The target was a transcription regulator PadR N-terminal domain-containing protein from Gemmatimonadota.

Target sequence: MSPVRLTHATALILQALASGSRHGFQIMDVTGLASGTVYPVLRRLEREKAVASEWEDEDAAHEAGRRRRRIYGLTPSGQLLAEQARQRLAATQRVLAGGALGSMGPNGGRGG

Starting minibinder: SAAEKRRLEDYQAISDILHHLVTQHGVPMKAAIKVMKKNIPNPKEYKKFKKEFEAQLKEYAEDTGISPEAFQ

Co-folded model of the target and the binder:
């Protein structure tokens, strides 16, 4: 009933997935978030059915010289949530570029 | 109105940034709330965003296994 809250970290993870990241290490690299944040968020997103995951194909992993990795992807509901996340991240970039945190200075609300 | 929508989006963005600083960079919750109050001058709007911010911190603590009281 209550969907996943779109914290900044959650929004970054959703955008990483929307942009093609599929593994925990890729997500950590792109977002700069630690595993202690990334994996609990992925677990919650999967519980809320915004993300689905499966093990990498064993033959594909073997051919690449790796152990199997968990592959994550956005579900259709996750794609809608990722669009909301994109809008939230754009707003944070706008606030930071505009003089950060909406200060009372001339650039806070007007710096554009 | 478009201006009101933009203002509320900026307040949400400020809240999102503060949540990130508290959870990822060790900024104290009280310091974050002080910044929020400075940037949301209308008391009713401030109380609304503060309540949601505190709920988001509690949820983060539960998800990551941190005591919810770590931020109170």
């Amino acid at each position: 009933m209550s969907p996943v809250r779109l914290t900044h970290a959650t929004a970054l993870i959703l955008q990483a997935l929307a942009s093609g990241s599929r593994h925990g290490f890729q997500i950590m690299d792109v977002t700069g978030l630690a595993s202690g944040t990334v994996y609990p968020v992925l677990r919650r997103l999967e519980r809320e059915k915004a993300v689905a995951s499966e093990w990498e194909d064993e033959d594909a992993a073997h051919e690449a010289g790796r152990r199997r990795r968990r592959i994550y992807g956005l579900t259709p509901s996750g794609q809608l949530l990722a669009e909301q996340a994109r809008q939230r991240l754009a707003a944070t970039q706008r606030v930071l570029a505009g003089g950060a945190l909406g200060s009372m200075g001339p650039n806070g609300g007007r710096g554009g | 109105s478009a201006a009101e929508k933009r203002r509320l989006e900026d307040y949400q963005a400020i809240s999102d940034i503060l949540h990130h600083l508290v959870t990822q960079h060790g900024v104290p919750m009280k310091a974050a709330i002080k910044v929020m109050k400075k940037n949301i001058p209308n008391p009713k709007e401030y109380k609304k965003f503060k309540k949601e911010f505190e709920a988001q911190l509690k949820e983060y603590a539960e998800d990551t296994g941190i005591s919810p009281e770590a931020f109170q």

All structures and outcomes below came from computational prediction and assessment of the binding interface, and none was measured.

## Mutant 1: positions 13 and 20

In mutant A13S+H20Y, predicted target binding was greatly diminished. Binder A13, on helix 1, had nestled against target A91, T92 and V95, while H20 had touched target H8. The mutant could not be placed reliably on the target. A hydroxyl may have been unwelcome in the largely nonpolar site, or tyrosine too bulky beside H8. The starting design remained the parent.

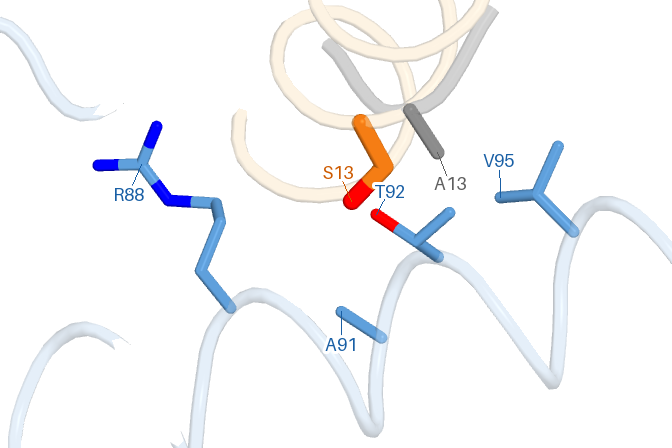
Binder A13S near target R88, A91, T92 and V95, with the old side chain gray, the new one orange and the target's residues blue. Each close-up shows one of several predicted models, with close polar atoms joined by dashes; a bond that most other predictions lack is treated as absent in the text.

## Mutant 2: positions 6 and 56

When R6M+Q56M was made, predicted binding went down. Binder R6 had lain against target R94 despite their like charges, and methionine only grazed it. On helix 3, Q56 had touched target R5, whereas M56 met T7. Binder A13 also lost contact with target T92. Removing a possible repulsion was not enough, and neither substitution was kept.

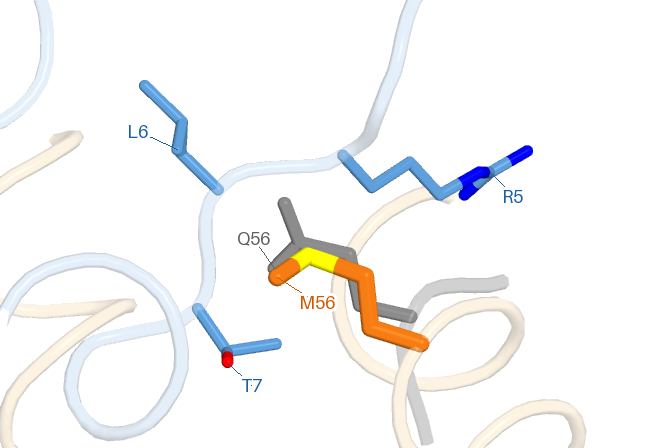
Binder Q56M beside target R5, L6 and T7.

## Mutant 3: positions 14 and 59

With I14R+E59W, the binder was expected to hold the target far less avidly. Binder I14 had touched target L101, and the arginine lay against V95 instead. Binder E59 had formed salt bridges with target R5 and R44, which tryptophan could not supply as it leaned on R5 and T7. The binder shifted, gaining some contacts but losing others, including the hydrogen bond from its Q24 to target T37. Both substitutions plausibly mismatched their surroundings, and the parent stood.

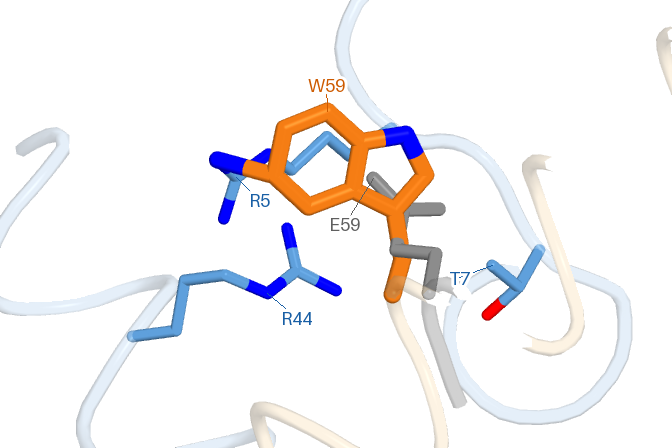
Binder E59W with target R5, T7 and R44.

## Mutant 4: positions 55 and 56

In mutant A55E+Q56M, predicted binding was enhanced. Binder A55 had scarcely reached target R5, but glutamate had the length and charge to form a salt bridge with it. M56 retained the contact Q56 had made with R5 and added T7. Since Q56M had also appeared in the weaker-predicted mutant 2, the new bridge was an attractive explanation, though it was not tested alone. This mutant became the parent.

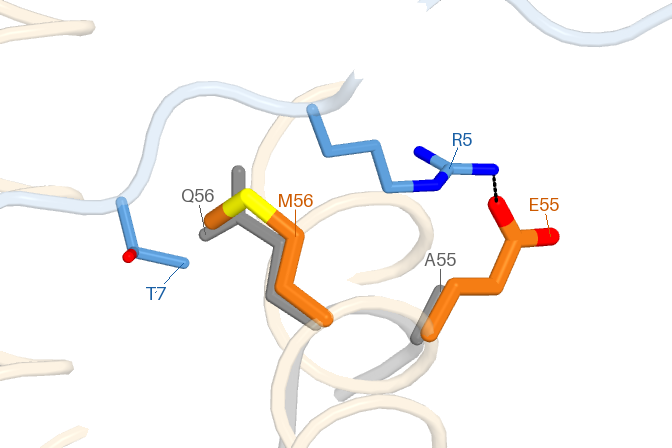
Binder Q56M and A55E beside target R5 and T7.

## Mutant 5: positions 10 and 55

When D10N+E55Q was made, predicted binding fell steeply. Each substitution replaced an acid with an amide of similar shape. Binder N10 still touched target V95, but offered R94 a hydrogen bond where D10 had made a salt bridge. Q55 lost the bridge to target R5, and binder M56 also let go of that arginine. This suggested that charge mattered at one or both positions, and the parent kept its acids.

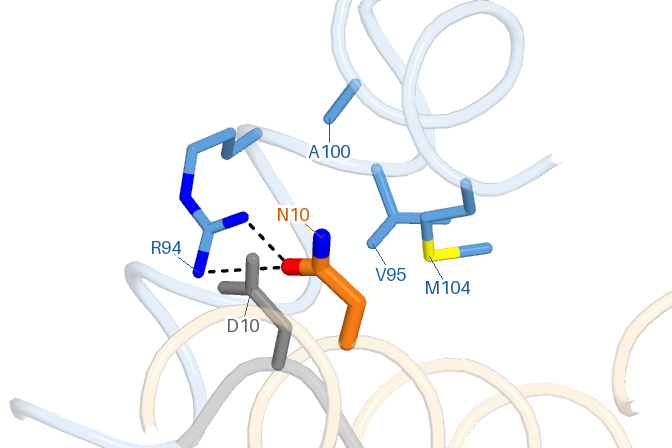
Binder D10N among target R94, V95, A100 and M104.

## Mutant 6: positions 52 and 60

With E52R+Y60R, the binder was modelled as binding far less avidly. In the parent, E52 only brushed target R5, while Y60 hydrogen-bonded to target T37. No dependable complex emerged for the mutant. Extra positive charge on helix 3, which faced target R5 and R44, may have been repulsive. The pair was discarded.

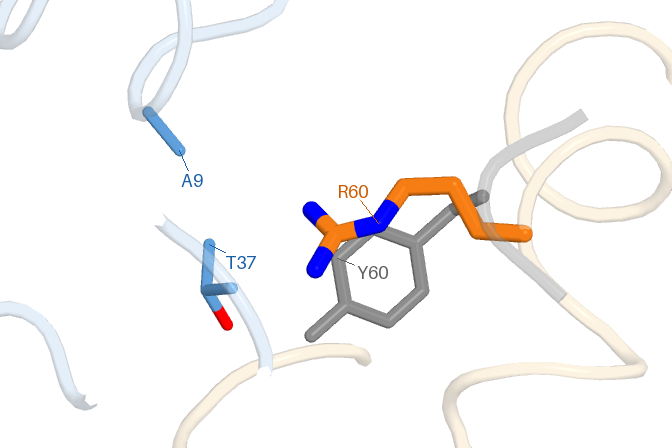
Binder Y60R near target A9 and T37, with the mutant laid onto the parent's pose.

## Mutant 7: positions 15 and 70

In mutant S15V+A70N, predicted binding was essentially preserved. Neither binder position 15, on helix 1, nor position 70, in a loop, engaged the target consistently before or after. That fitted the neutral outcome, and the parent was retained.

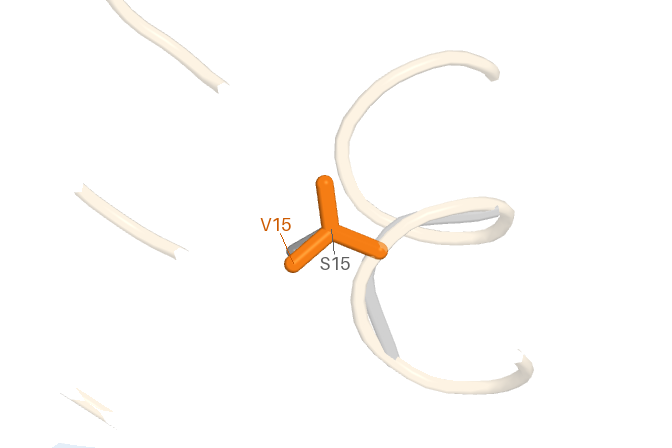
Binder S15V, with no target residue near enough to draw.

## Mutant 8: positions 58 and 66

When K58A+I66V was made, predicted binding went up. Binder position 58, on helix 3, and position 66, in a loop, made no lasting contact with the target in either form. The only contact change was that binder M56 left target R5, so the contacts did not explain the gain. Removing a positive charge near an arginine-rich surface might have helped, but that was conjecture. This mutant became the parent, carrying A55E+Q56M with it.

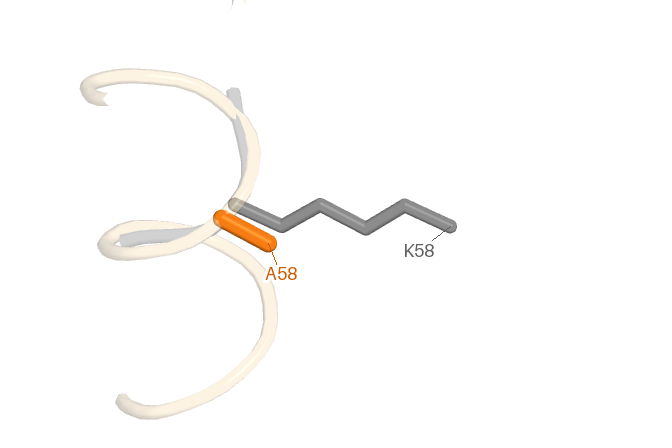
Binder K58A, with no target residue within drawing range.

## Mutant 9: positions 11 and 15

With Y11N+S15V, the binder was predicted to bind much as before. Both helix 1 positions stayed clear of the target. Elsewhere, binder E52 formed a salt bridge with target R5 and M56 touched R5 again, so additional contacts did not guarantee a better prediction. The parent was unchanged.

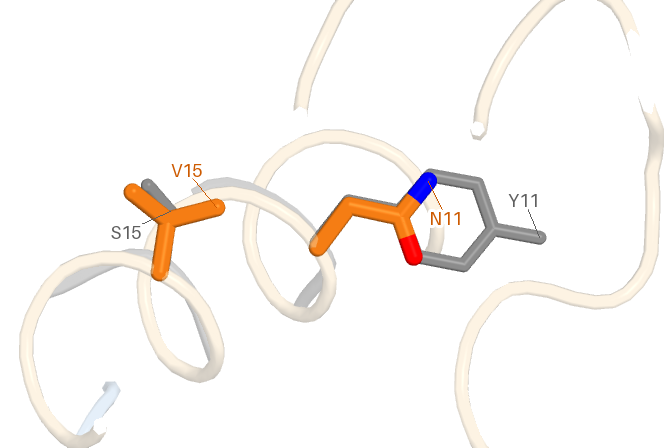
Binder Y11N and S15V, with no target residue close enough to show.

## Mutant 10: positions 13 and 14

In mutant A13Q+I14K, predicted binding was sharply diminished. Binder A13 had fitted against target A91, T92 and V95, and I14 against L101. With long polar side chains at both positions, the binder's placement became uncertain. Crowding and the cost of burying polar groups were both plausible causes, and the pair was dropped.

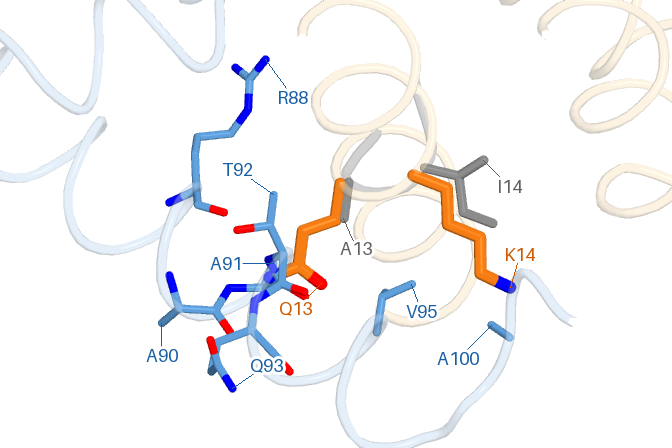
Binder A13Q and I14K near target R88, A91, T92, V95 and A100, with the mutant overlaid on the parent's pose.

## Mutant 11: positions 9 and 17

When E9A+I17V was made, predicted binding dropped a long way. Binder E9 had only skimmed target A91 and R94, and alanine fell out of reach. Binder I17 had rested among target T92, V95, L96 and L101, and valine, shorter by one carbon, lost V95. A poorly filled hydrophobic site was a likely cause, although the missing charge at position 9 could have contributed. The parent stood.

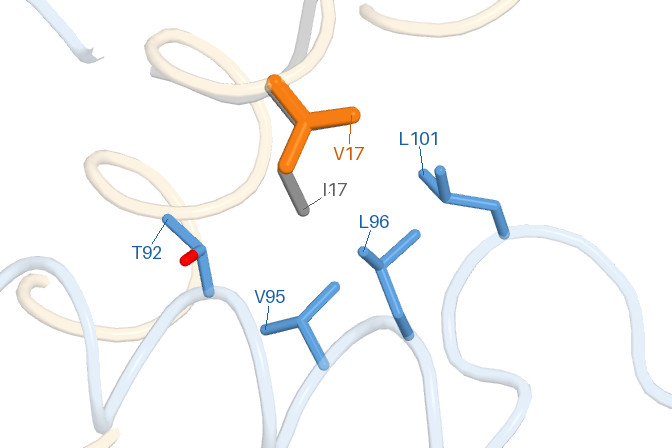
Binder I17V among target T92, V95, L96 and L101.

## Mutant 12: positions 16 and 59

With D16N+E59Q, the binder was expected to bind much less avidly. Binder D16 had formed a salt bridge with target R88, and E59 with R5 and R44. Neutral amides could not supply those charge pairs, which may explain why no trustworthy binding arrangement was found. Neither substitution was kept.

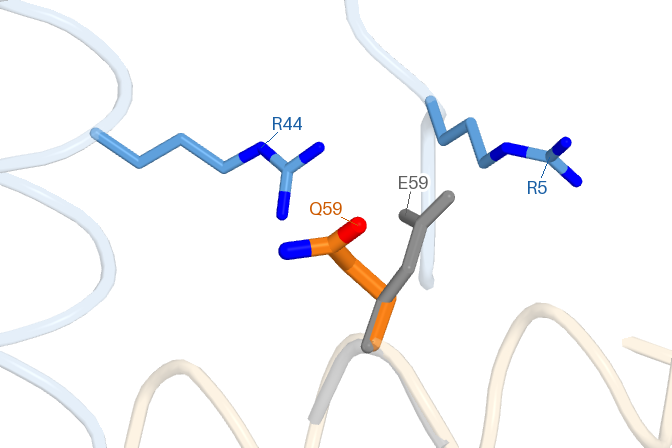
Binder E59Q near target R5 and R44, with the mutant superimposed on the parent's pose.

## Mutant 13: positions 16 and 27

In mutant D16W+V27M, predicted binding was greatly diminished. Binder W16 gave up the salt bridge to target R88, hydrogen-bonded to the backbone of L6, and spread across L6, T7, H8, A11, R88, L89 and T92. In a binder loop, V27 had touched target M104, but methionine did not. Binder H20 gained a hydrogen bond to target H8, while Q12 lost R88. The broad new contact apparently could not repay the losses, and the parent remained.

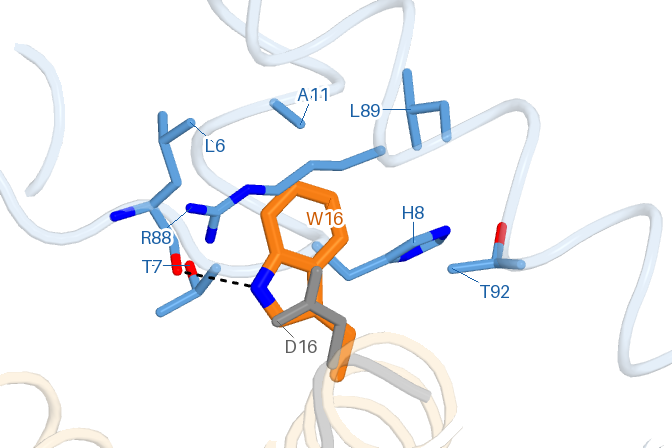
Binder D16W among target L6, T7, H8, A11, R88, L89 and T92.

## Mutant 14: positions 12 and 59

When Q12W+E59D was made, predicted binding fell heavily. Binder Q12 had lain against target R88, and E59 had bridged R5 and R44. The mutant's position on the target was uncertain. Aspartate preserved the charge but may have been too short, or tryptophan may have crowded R88. The pair was not carried forward.

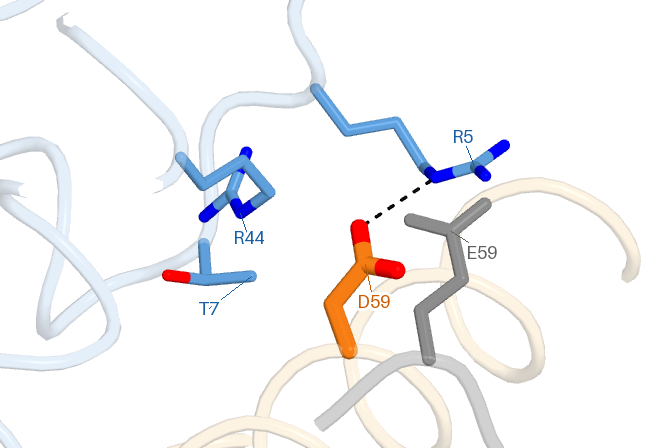
Binder E59D with target R5, T7 and R44.

## Mutant 15: positions 14 and 52

With I14Q+E52F, the binder was modelled as holding the target far less avidly. Binder I14 had touched target L101, and E52 had been at the fringe of R5. No convincing complex was obtained. As with arginine and lysine, a polar residue at position 14 may have suited the hydrophobic patch poorly, though each came with a second substitution. The parent stayed.

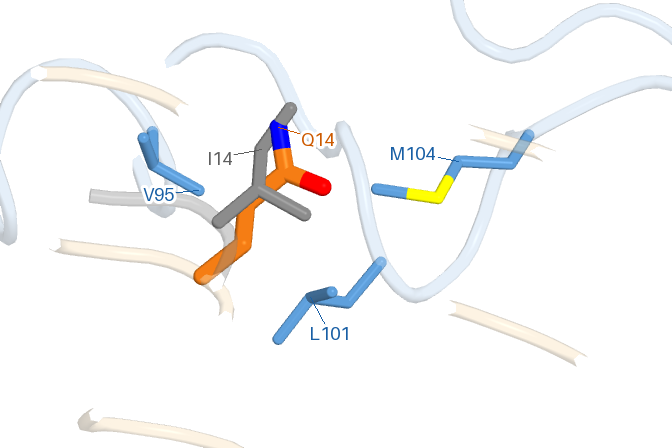
Binder I14Q near target V95, L101 and M104.

## Mutant 16: positions 10 and 13

In mutant D10E+A13T, predicted binding was much diminished, and the binder could not be positioned reliably. Binder D10 had paired with target R94 and touched V95, and the longer glutamate may have upset that geometry. Threonine, like serine and glutamine, brought bulk and polarity to the spot where A13 met target A91, T92 and V95. Both substitutions were discarded.

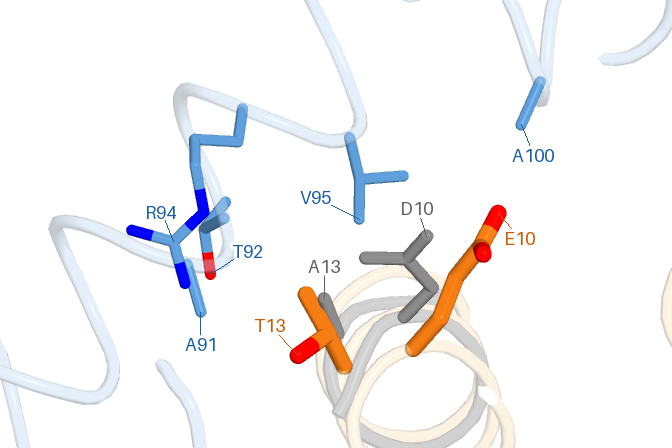
Binder A13T and D10E beside target A91, T92, R94, V95 and A100.

## Mutant 17: positions 31 and 59

When A31F+E59Q was made, predicted binding went far down. Binder position 31, on helix 2, stayed off the target. Q59 still touched target R5 and R44 but formed no salt bridges, and binder Q24 lost its hydrogen bond to target T37. This pointed to the charge of E59, although phenylalanine could have disturbed the binder's own fold. The parent was retained.

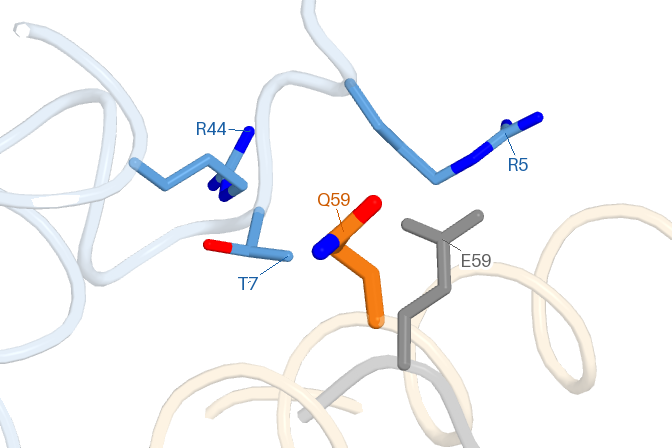
Binder E59Q with target R5, T7 and R44.

## Mutant 18: positions 9 and 60

With E9D+Y60F, the binder was expected to bind about as avidly as before. Binder D9 lost the faint contacts of E9 with target A91 and R94. F60 lay against target T37 without the hydrogen bond of Y60, and binder M56 regained target R5. The tyrosine hydroxyl therefore seemed dispensable when the ring remained. The parent stood.

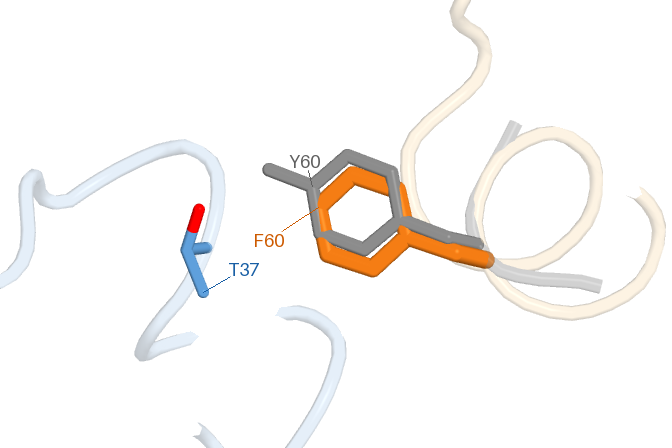
Binder Y60F beside target T37.

## The design and its target

The best design was mutant 8, carrying A55E+Q56M+K58A+I66V. Its predicted binding was far better than that of the starting design, and its interface was modelled with confidence.

Final sequence: SAAEKRRLEDYQAISDILHHLVTQHGVPMKAAIKVMKKNIPNPKEYKKFKKEFEEMLAEYAEDTGVSPEAFQ

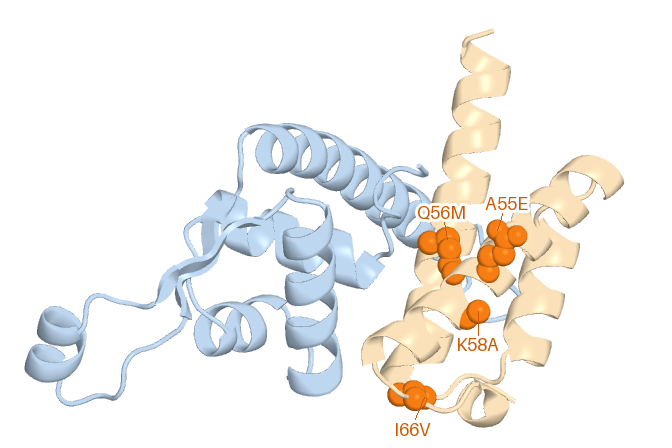
The whole final complex, with the target pale blue, the binder pale orange and side chains that differ from the start as orange spheres.

Because substitutions came in pairs, preferences at single positions were inferences. On binder helix 1, the predictions favored a small alanine at 13 and full-sized hydrophobic side chains at 14 and 17, covering target A91, T92, V95, L96 and L101. Beside these, they favored aspartates at 10 and 16, paired with target R94 and R88.

On helix 3, the predictions favored glutamates at 55 and 59 facing target R5, with E59 also reaching R44 alongside binder D63. Methionine at 56 suited target T7 when paired with E55, and either tyrosine or phenylalanine at 60 suited T37. Binder positions 11, 15 and 70 tolerated the substitutions tried.

The predictions argued against enlarging A13, shortening I17, making position 14 polar, neutralizing or resizing the bridging acids, and adding arginines to helix 3. Overall, they favored a close hydrophobic fit, with acids placed to meet the target's arginines.